The surface this nanobody covers is mostly helical, with arginines and lysines set among small polar and hydrophobic side chains, and neighboring loops and a strand completing the patch. It belongs to an HTH LytTR-type domain-containing protein from Bacteroidota.

Target sequence: MNIARTSIKVRDRRGRAVTISAKQILFFEGWSNYSRIFLSKQNGFVSSYTLKEQQEYHPSFWRISRSHLVNPEHIVQMDLHDMHNSWVELSDETRLPVSRRRVKSIVTLSKYFNLALA

Starting nanobody (VHH): QVQLQESGGGLVQPGGSLRLSCAASGFTFSDENMYWVRQAPGEGREWVSVILAIDDTAYYADSVKGRFTIARDNVKNTLYLLMDSLKSDDTAVYYCAADDPNSRYGLGSYHWGQGTQVTVSS

Numbering runs sequentially along each chain, without an antibody scheme. At the start, the binder's CDR2 lies against target Arg101, Arg102, Ser105 and Leu109. CDR1 reaches target Lys104, Thr108 and Tyr112, while CDR3 meets target residues including Met83, Thr108 and Lys111. All structures and outcomes here are computed predictions, untested by experiment.

## Candidate 1: V50I+D99L

How does V50I+D99L change affinity for the target?

Prediction: It probably lowers it. In CDR2, Ile50 rests against target Tyr112 just as valine does. In CDR3, leucine cannot replace Asp99's hydrogen bond to target Thr108. That loss is a plausible cost, though the pair does not separate the two mutations.

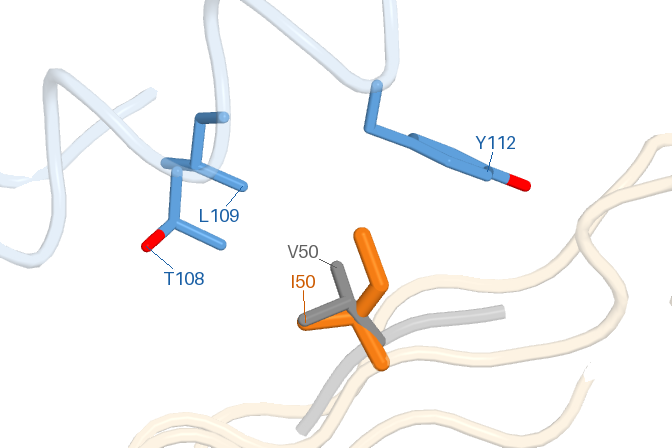
V50I beside target Thr108, Leu109 and Tyr112, with the old side chain gray, the new one orange and target residues blue. Throughout, dashed lines are the polar contacts of just the one model drawn; the text follows the consensus of the predictions, so the two can differ.

## Candidate 2: N102D+G108D

Which binds more tightly, the N102D+G108D variant or the starting design?

Prediction: The variant, which becomes the best design so far. Neither new CDR3 aspartate holds a steady target contact, and binder Tyr105 and Gly106 lose contacts with target Val103 and Lys111, respectively. The contacts do not explain the gain, although extra negative charge may suit this basic surface. Both mutations carry forward.

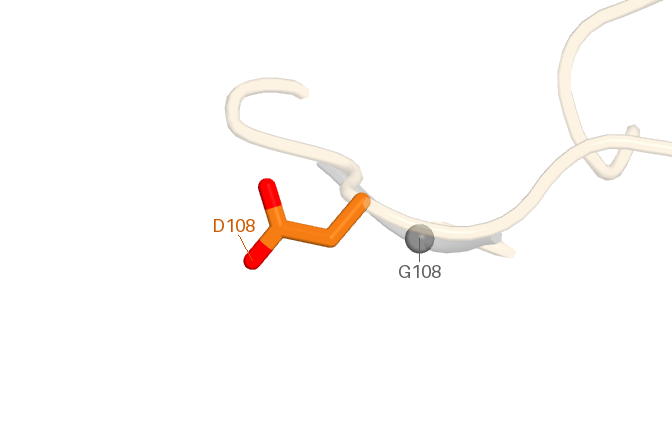
G108D, with the old binder laid onto the new pose and no target residue close enough to draw.

## Candidate 3: Y35F+L52D

With Y35F+L52D in the binder, would the complex be more or less stable?

Prediction: Much less stable, with no reliable pose. CDR1's Tyr35, which sits against target Tyr112, loses its hydroxyl. CDR2's Leu52, nestled against target Ser105, Thr108 and Leu109, becomes charged. Burying a carboxylate there is probably costly, but either mutation could contribute.

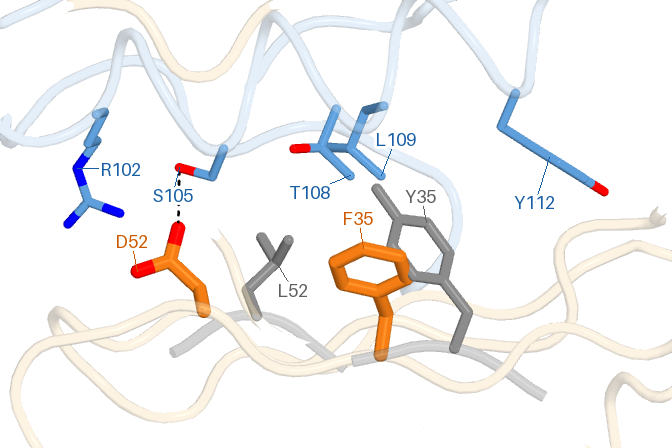
L52D and Y35F with target Arg102, Ser105, Thr108, Leu109 and Tyr112.

## Candidate 4: I54Y+Y105N

For binding, is I54Y+Y105N an upgrade or a downgrade?

Prediction: A large downgrade. Beforehand, CDR2's Ile54 lies against target Arg101 and Arg102, while CDR3's Tyr105 only grazes target His81. A bulky ring may fit poorly beside the arginines, but the variant cannot be placed confidently enough to tell.

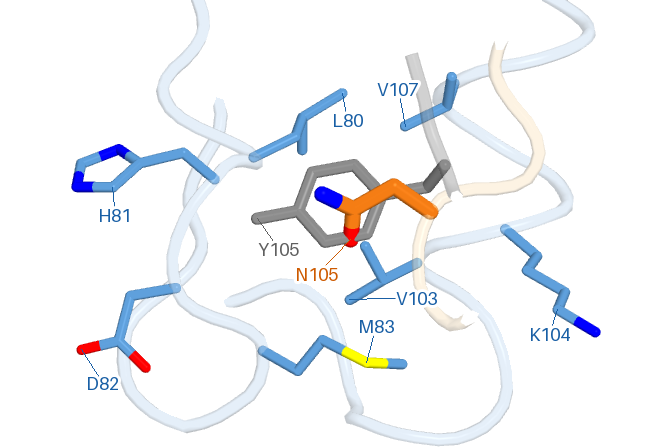
Y105N among target residues including His81, Met83, Val103 and Val107.

## Candidate 5: I54E+T57A

What does I54E+T57A do to binding strength?

Prediction: It decreases sharply. Binder Glu54 stays against both target arginines and adds a salt bridge to Arg101, while Ala57 gives up threonine's hydrogen bond to target Gln55. Elsewhere, contacts rearrange, and binder Asp99 loses a salt bridge to target Lys111. An attractive new charge pair does not guarantee a better interface.

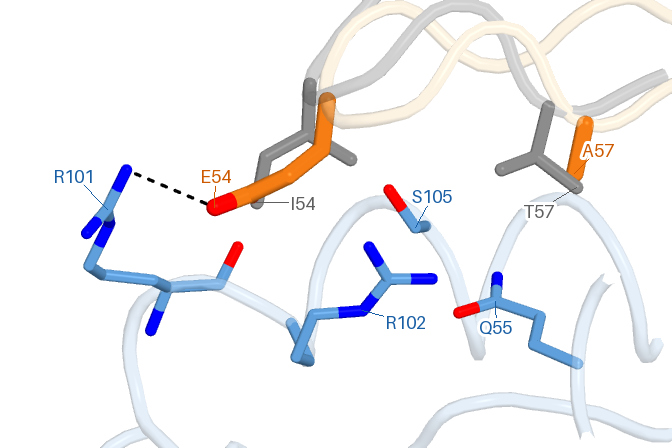
I54E and T57A with target Gln55, Arg101, Arg102 and Ser105.

## Candidate 6: I54Q+Y105T

How does I54Q+Y105T affect affinity?

Prediction: It probably lowers it greatly, and no dependable pose emerges. Glutamine puts a polar amide where binder Ile54 meets the target arginines, and threonine removes the ring near target His81. As in candidate 4, the two positions change together, so neither can take the blame alone.

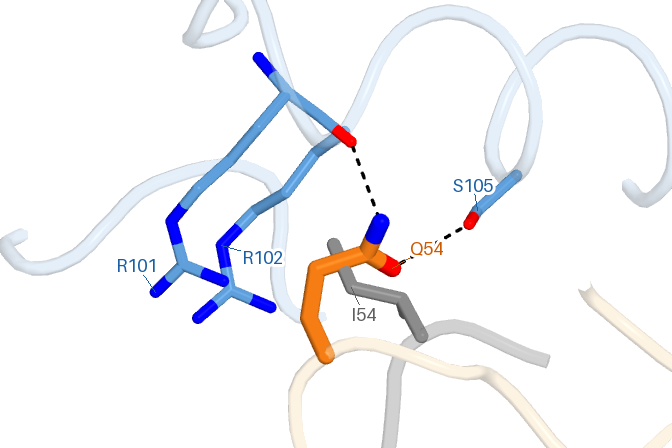
I54Q beside target Arg101, Arg102 and Ser105.

## Candidate 7: L52I+Y105R

Which binds more tightly, L52I+Y105R or the best design so far?

Prediction: The best design so far. Binder Ile52 keeps contact with target Ser105 but loses Thr108 and Leu109, and the new Arg105 finds no steady partner. The pose shifts, breaking CDR1's polar links to target Lys104 and Thr108. Altered branching, added positive charge or both may be responsible.

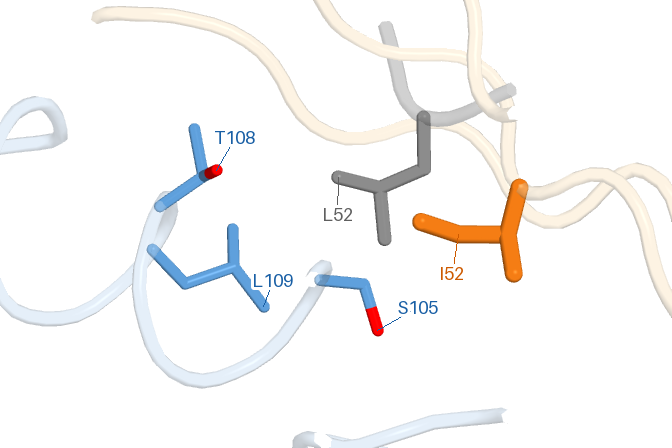
L52I with target Ser105, Thr108 and Leu109.

## Candidate 8: Y110F

Would Y110F make the complex more or less stable?

Prediction: Much less stable. CDR3's Tyr110 has no lasting target contact in the best design so far, and phenylalanine only brushes target Lys111. Binder Tyr35 also loses its packing against target Tyr112. These changes hardly explain so large a drop; the hydroxyl may help organize the binder itself.

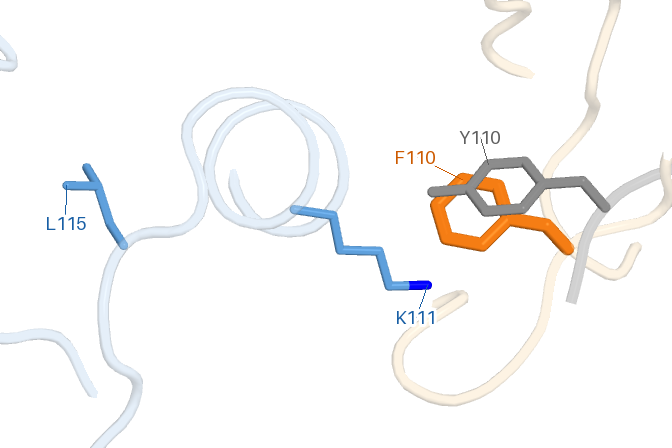
Y110F near target Lys111 and Leu115.

## Candidate 9: A58T

Is A58T an upgrade or a downgrade for binding?

Prediction: A downgrade. At this CDR2 position, both alanine and threonine only skim target Pro59, but binder Leu52 loses contact with target Thr108. The larger, branched side chain may disturb the loop's fit.

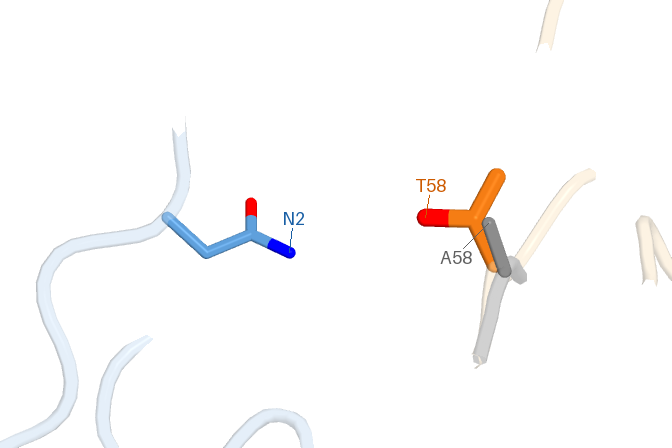
A58T with target Asn2.

## Candidate 10: T57A

What is the impact of T57A alone on binding strength?

Prediction: It increases, and T57A joins N102D+G108D in the best design so far. This CDR2 mutation trades a hydrogen bond to target Gln55 for a glancing contact, which does not itself explain the gain. Perhaps the bond barely repays the cost of displacing water. The result also points to I54E as the damaging part of candidate 5.

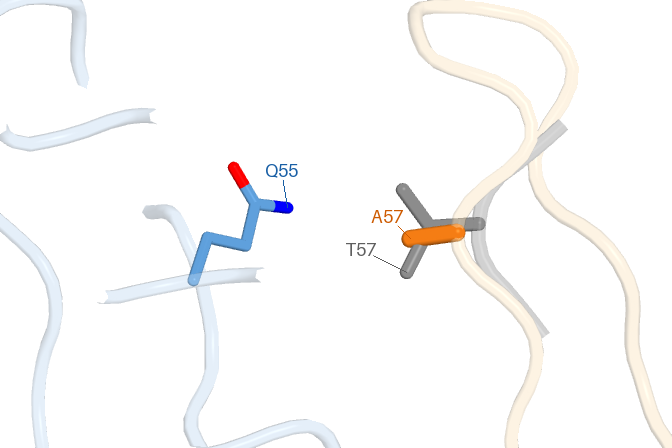
T57A beside target Gln55.

## Candidate 11: L107F

How does L107F change affinity?

Prediction: It probably lowers it. CDR3's Leu107 has no consistent target contact at this stage, and phenylalanine merely grazes target Lys111. The larger ring gains little packing, and the contacts leave the decline unexplained.

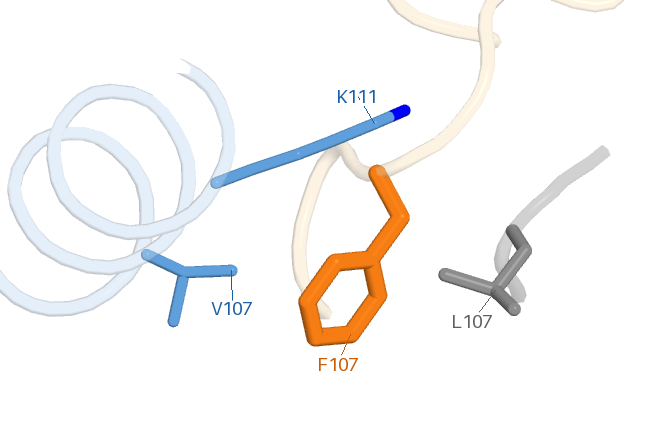
L107F near target Val107 and Lys111, with the old binder laid onto the new pose.

## Candidate 12: D55L

Between the D55L variant and the best design so far, which holds the target more tightly?

Prediction: The best design so far, by a wide margin. CDR2's Asp55 hydrogen-bonds to target Gln55 and forms a salt bridge with target Arg102. Leucine can do neither, and the variant has no convincing pose, suggesting that this carboxylate helps anchor the loop.

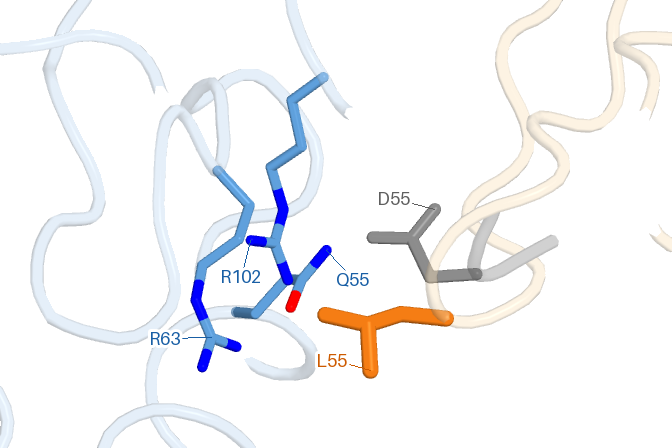
D55L with target Gln55, Arg63 and Arg102.

## Candidate 13: L52I

If L52I goes in alone, is the complex more or less stable?

Prediction: Much less stable. Binder Ile52 again touches target Ser105 but misses Leu109. The pose shifts, and binder Asn33 and Asp99 leave target Thr108 for Ser105 and Lys104, respectively. Leucine and isoleucine have the same atoms, so the position of the branch appears to matter.

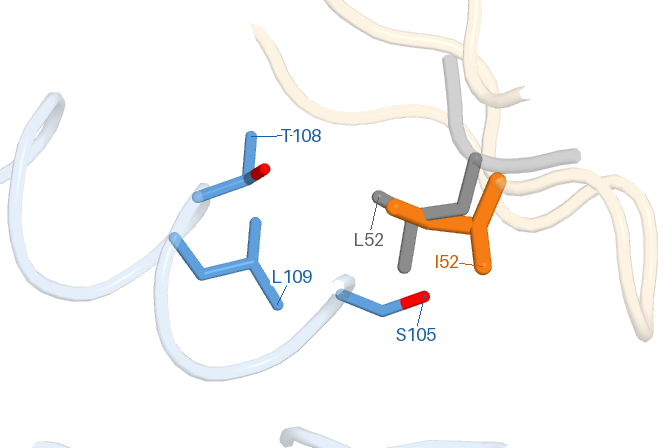
L52I beside target Ser105, Thr108 and Leu109.

## Candidate 14: V50I

For binding, is V50I alone an upgrade or a downgrade?

Prediction: A downgrade. Binder Val50 lightly touches target Thr108 and Leu109, whereas isoleucine presses against Thr108 and Tyr112. CDR3 also gains packing against target Met83 and Val107. Those gains do not account for the result, though the extra carbon could strain the fit.

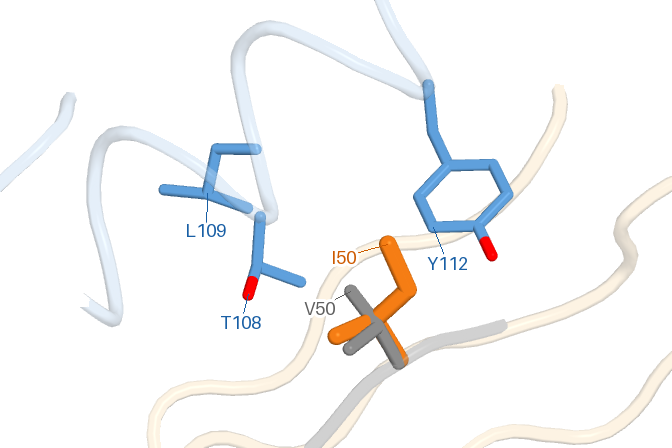
V50I with target Thr108, Leu109 and Tyr112.

## Candidate 15: I54D

What effect does I54D have on binding strength?

Prediction: It falls steeply. Binder Asp54 gains a salt bridge to target Arg102 and a hydrogen bond to target Ser105, but loses packing against Arg101. Together with I54E, this suggests that covering the arginines' hydrocarbon stems is worth more here than pairing with their charged tips.

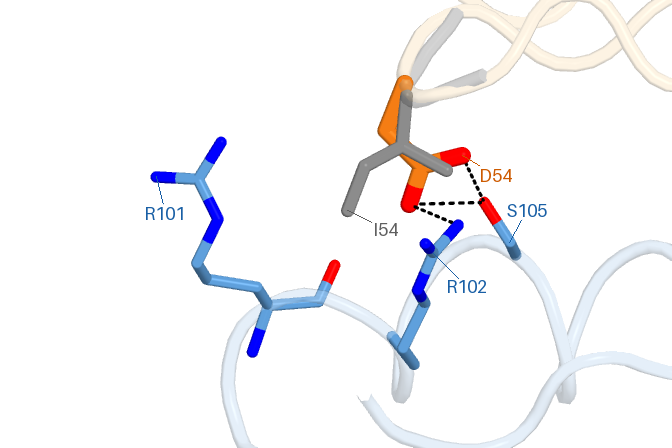
I54D beside target Arg101, Arg102 and Ser105.

## Candidate 16: L52I+L107F

How does L52I+L107F alter affinity?

Prediction: It probably lowers it. Binder Phe107 now settles against target Val107, but binder Ile52 loses target Leu109. The pose shifts, as in every candidate carrying L52I, and binder Asn33 and Asp99 lose their hydrogen bonds to target Thr108. The new packing apparently cannot make up the difference.

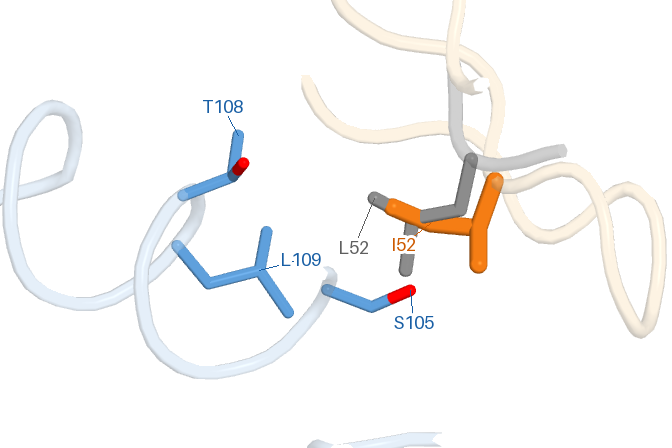
L52I near target Ser105, Thr108 and Leu109.

## Candidate 17: I54G

Which is the tighter binder, I54G or the best design so far?

Prediction: The best design so far, by a long way. Glycine leaves no side chain to cover target Arg101 and Arg102. The binder shifts, and its Tyr105 gains contacts with target Leu80, Met83 and Val103 while other contacts with target Ser60, Thr108 and Leu109 disappear. Lost packing and a looser loop may both contribute.

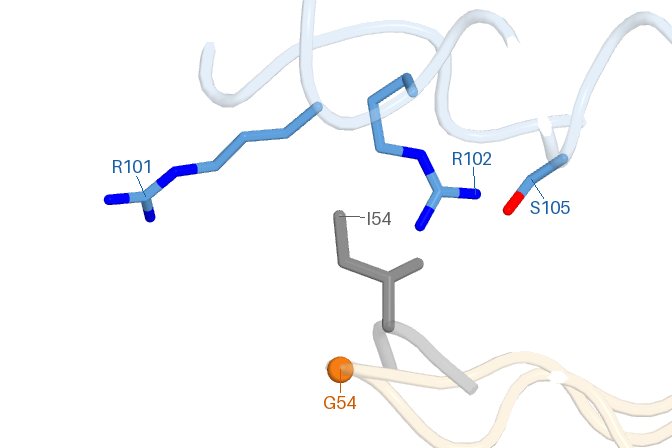
I54G with target Arg101, Arg102 and Ser105.

## Candidate 18: N33Y

Would the complex be more or less stable with N33Y?

Prediction: Much less stable, with no trustworthy pose. CDR1's compact Asn33 hydrogen-bonds to target Thr108 in the middle of the interface. Tyrosine is probably too large to fit there and reproduce that bond.

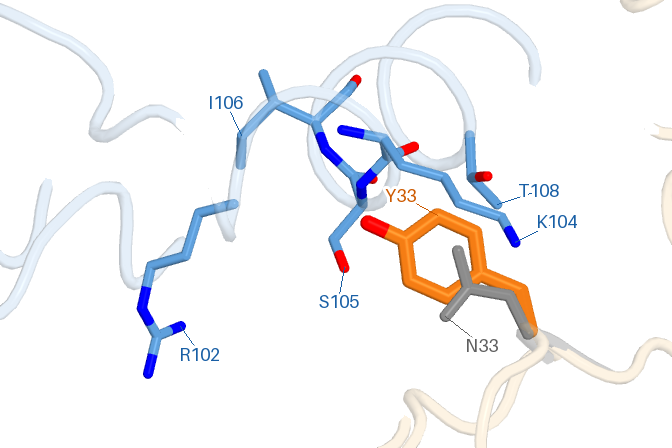
N33Y laid onto the earlier design's pose, near target residues including Lys104, Ser105 and Thr108.

## What this target wants

The best design overall is candidate 10, carrying T57A+N102D+G108D. It is predicted to bind far better than the start, with moderate confidence in the modelled interface.

Final sequence: QVQLQESGGGLVQPGGSLRLSCAASGFTFSDENMYWVRQAPGEGREWVSVILAIDDAAYYADSVKGRFTIARDNVKNTLYLLMDSLKSDDTAVYYCAADDPDSRYGLDSYHWGQGTQVTVSS

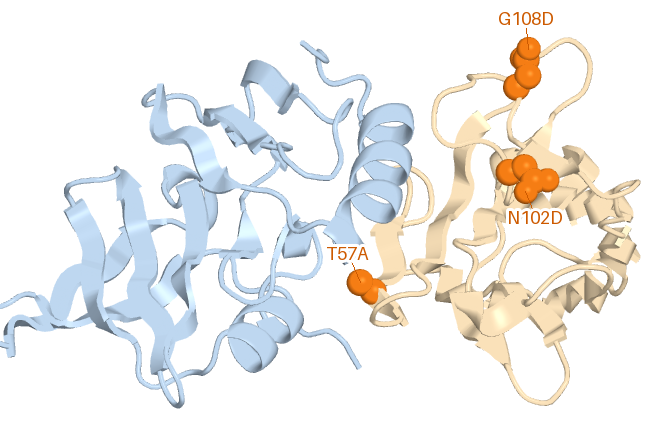
The whole final complex, with the target pale blue, the binder pale orange and the side chains that differ from the start as orange spheres.

The predictions favor a closely fitted CDR2. That means leucine at binder position 52 to reach target Ser105 and Leu109, hydrophobic isoleucine at 54 against target Arg101 and Arg102, and aspartate at 55 to pair with target Arg102 and Gln55. They also favor compact polar partners for target Thr108, supplied by binder Asn33 and, on less direct evidence, Asp99.

Other modelled contacts are never tested by mutation. Binder Glu32 forms a salt bridge with target Lys104, framework Trp47 rests against target Tyr112, and binder Tyr59 lies against target Ser60, Trp62 and Leu109 while hydrogen-bonding to the backbone of target Phe61.

Around this core, the predictions favor a binder with alanine at 57 and the aspartate pair at 102 and 108, while keeping Tyr110's hydroxyl. They argue against extra bulk at binder positions 33, 50, 58 and 107, altered branching at 52, an acid or glycine at 54, and a hydrophobic replacement at 55. Added negative charge appears to suit this basic target when it sits outside the direct contacts and leaves CDR2's hydrophobic packing intact.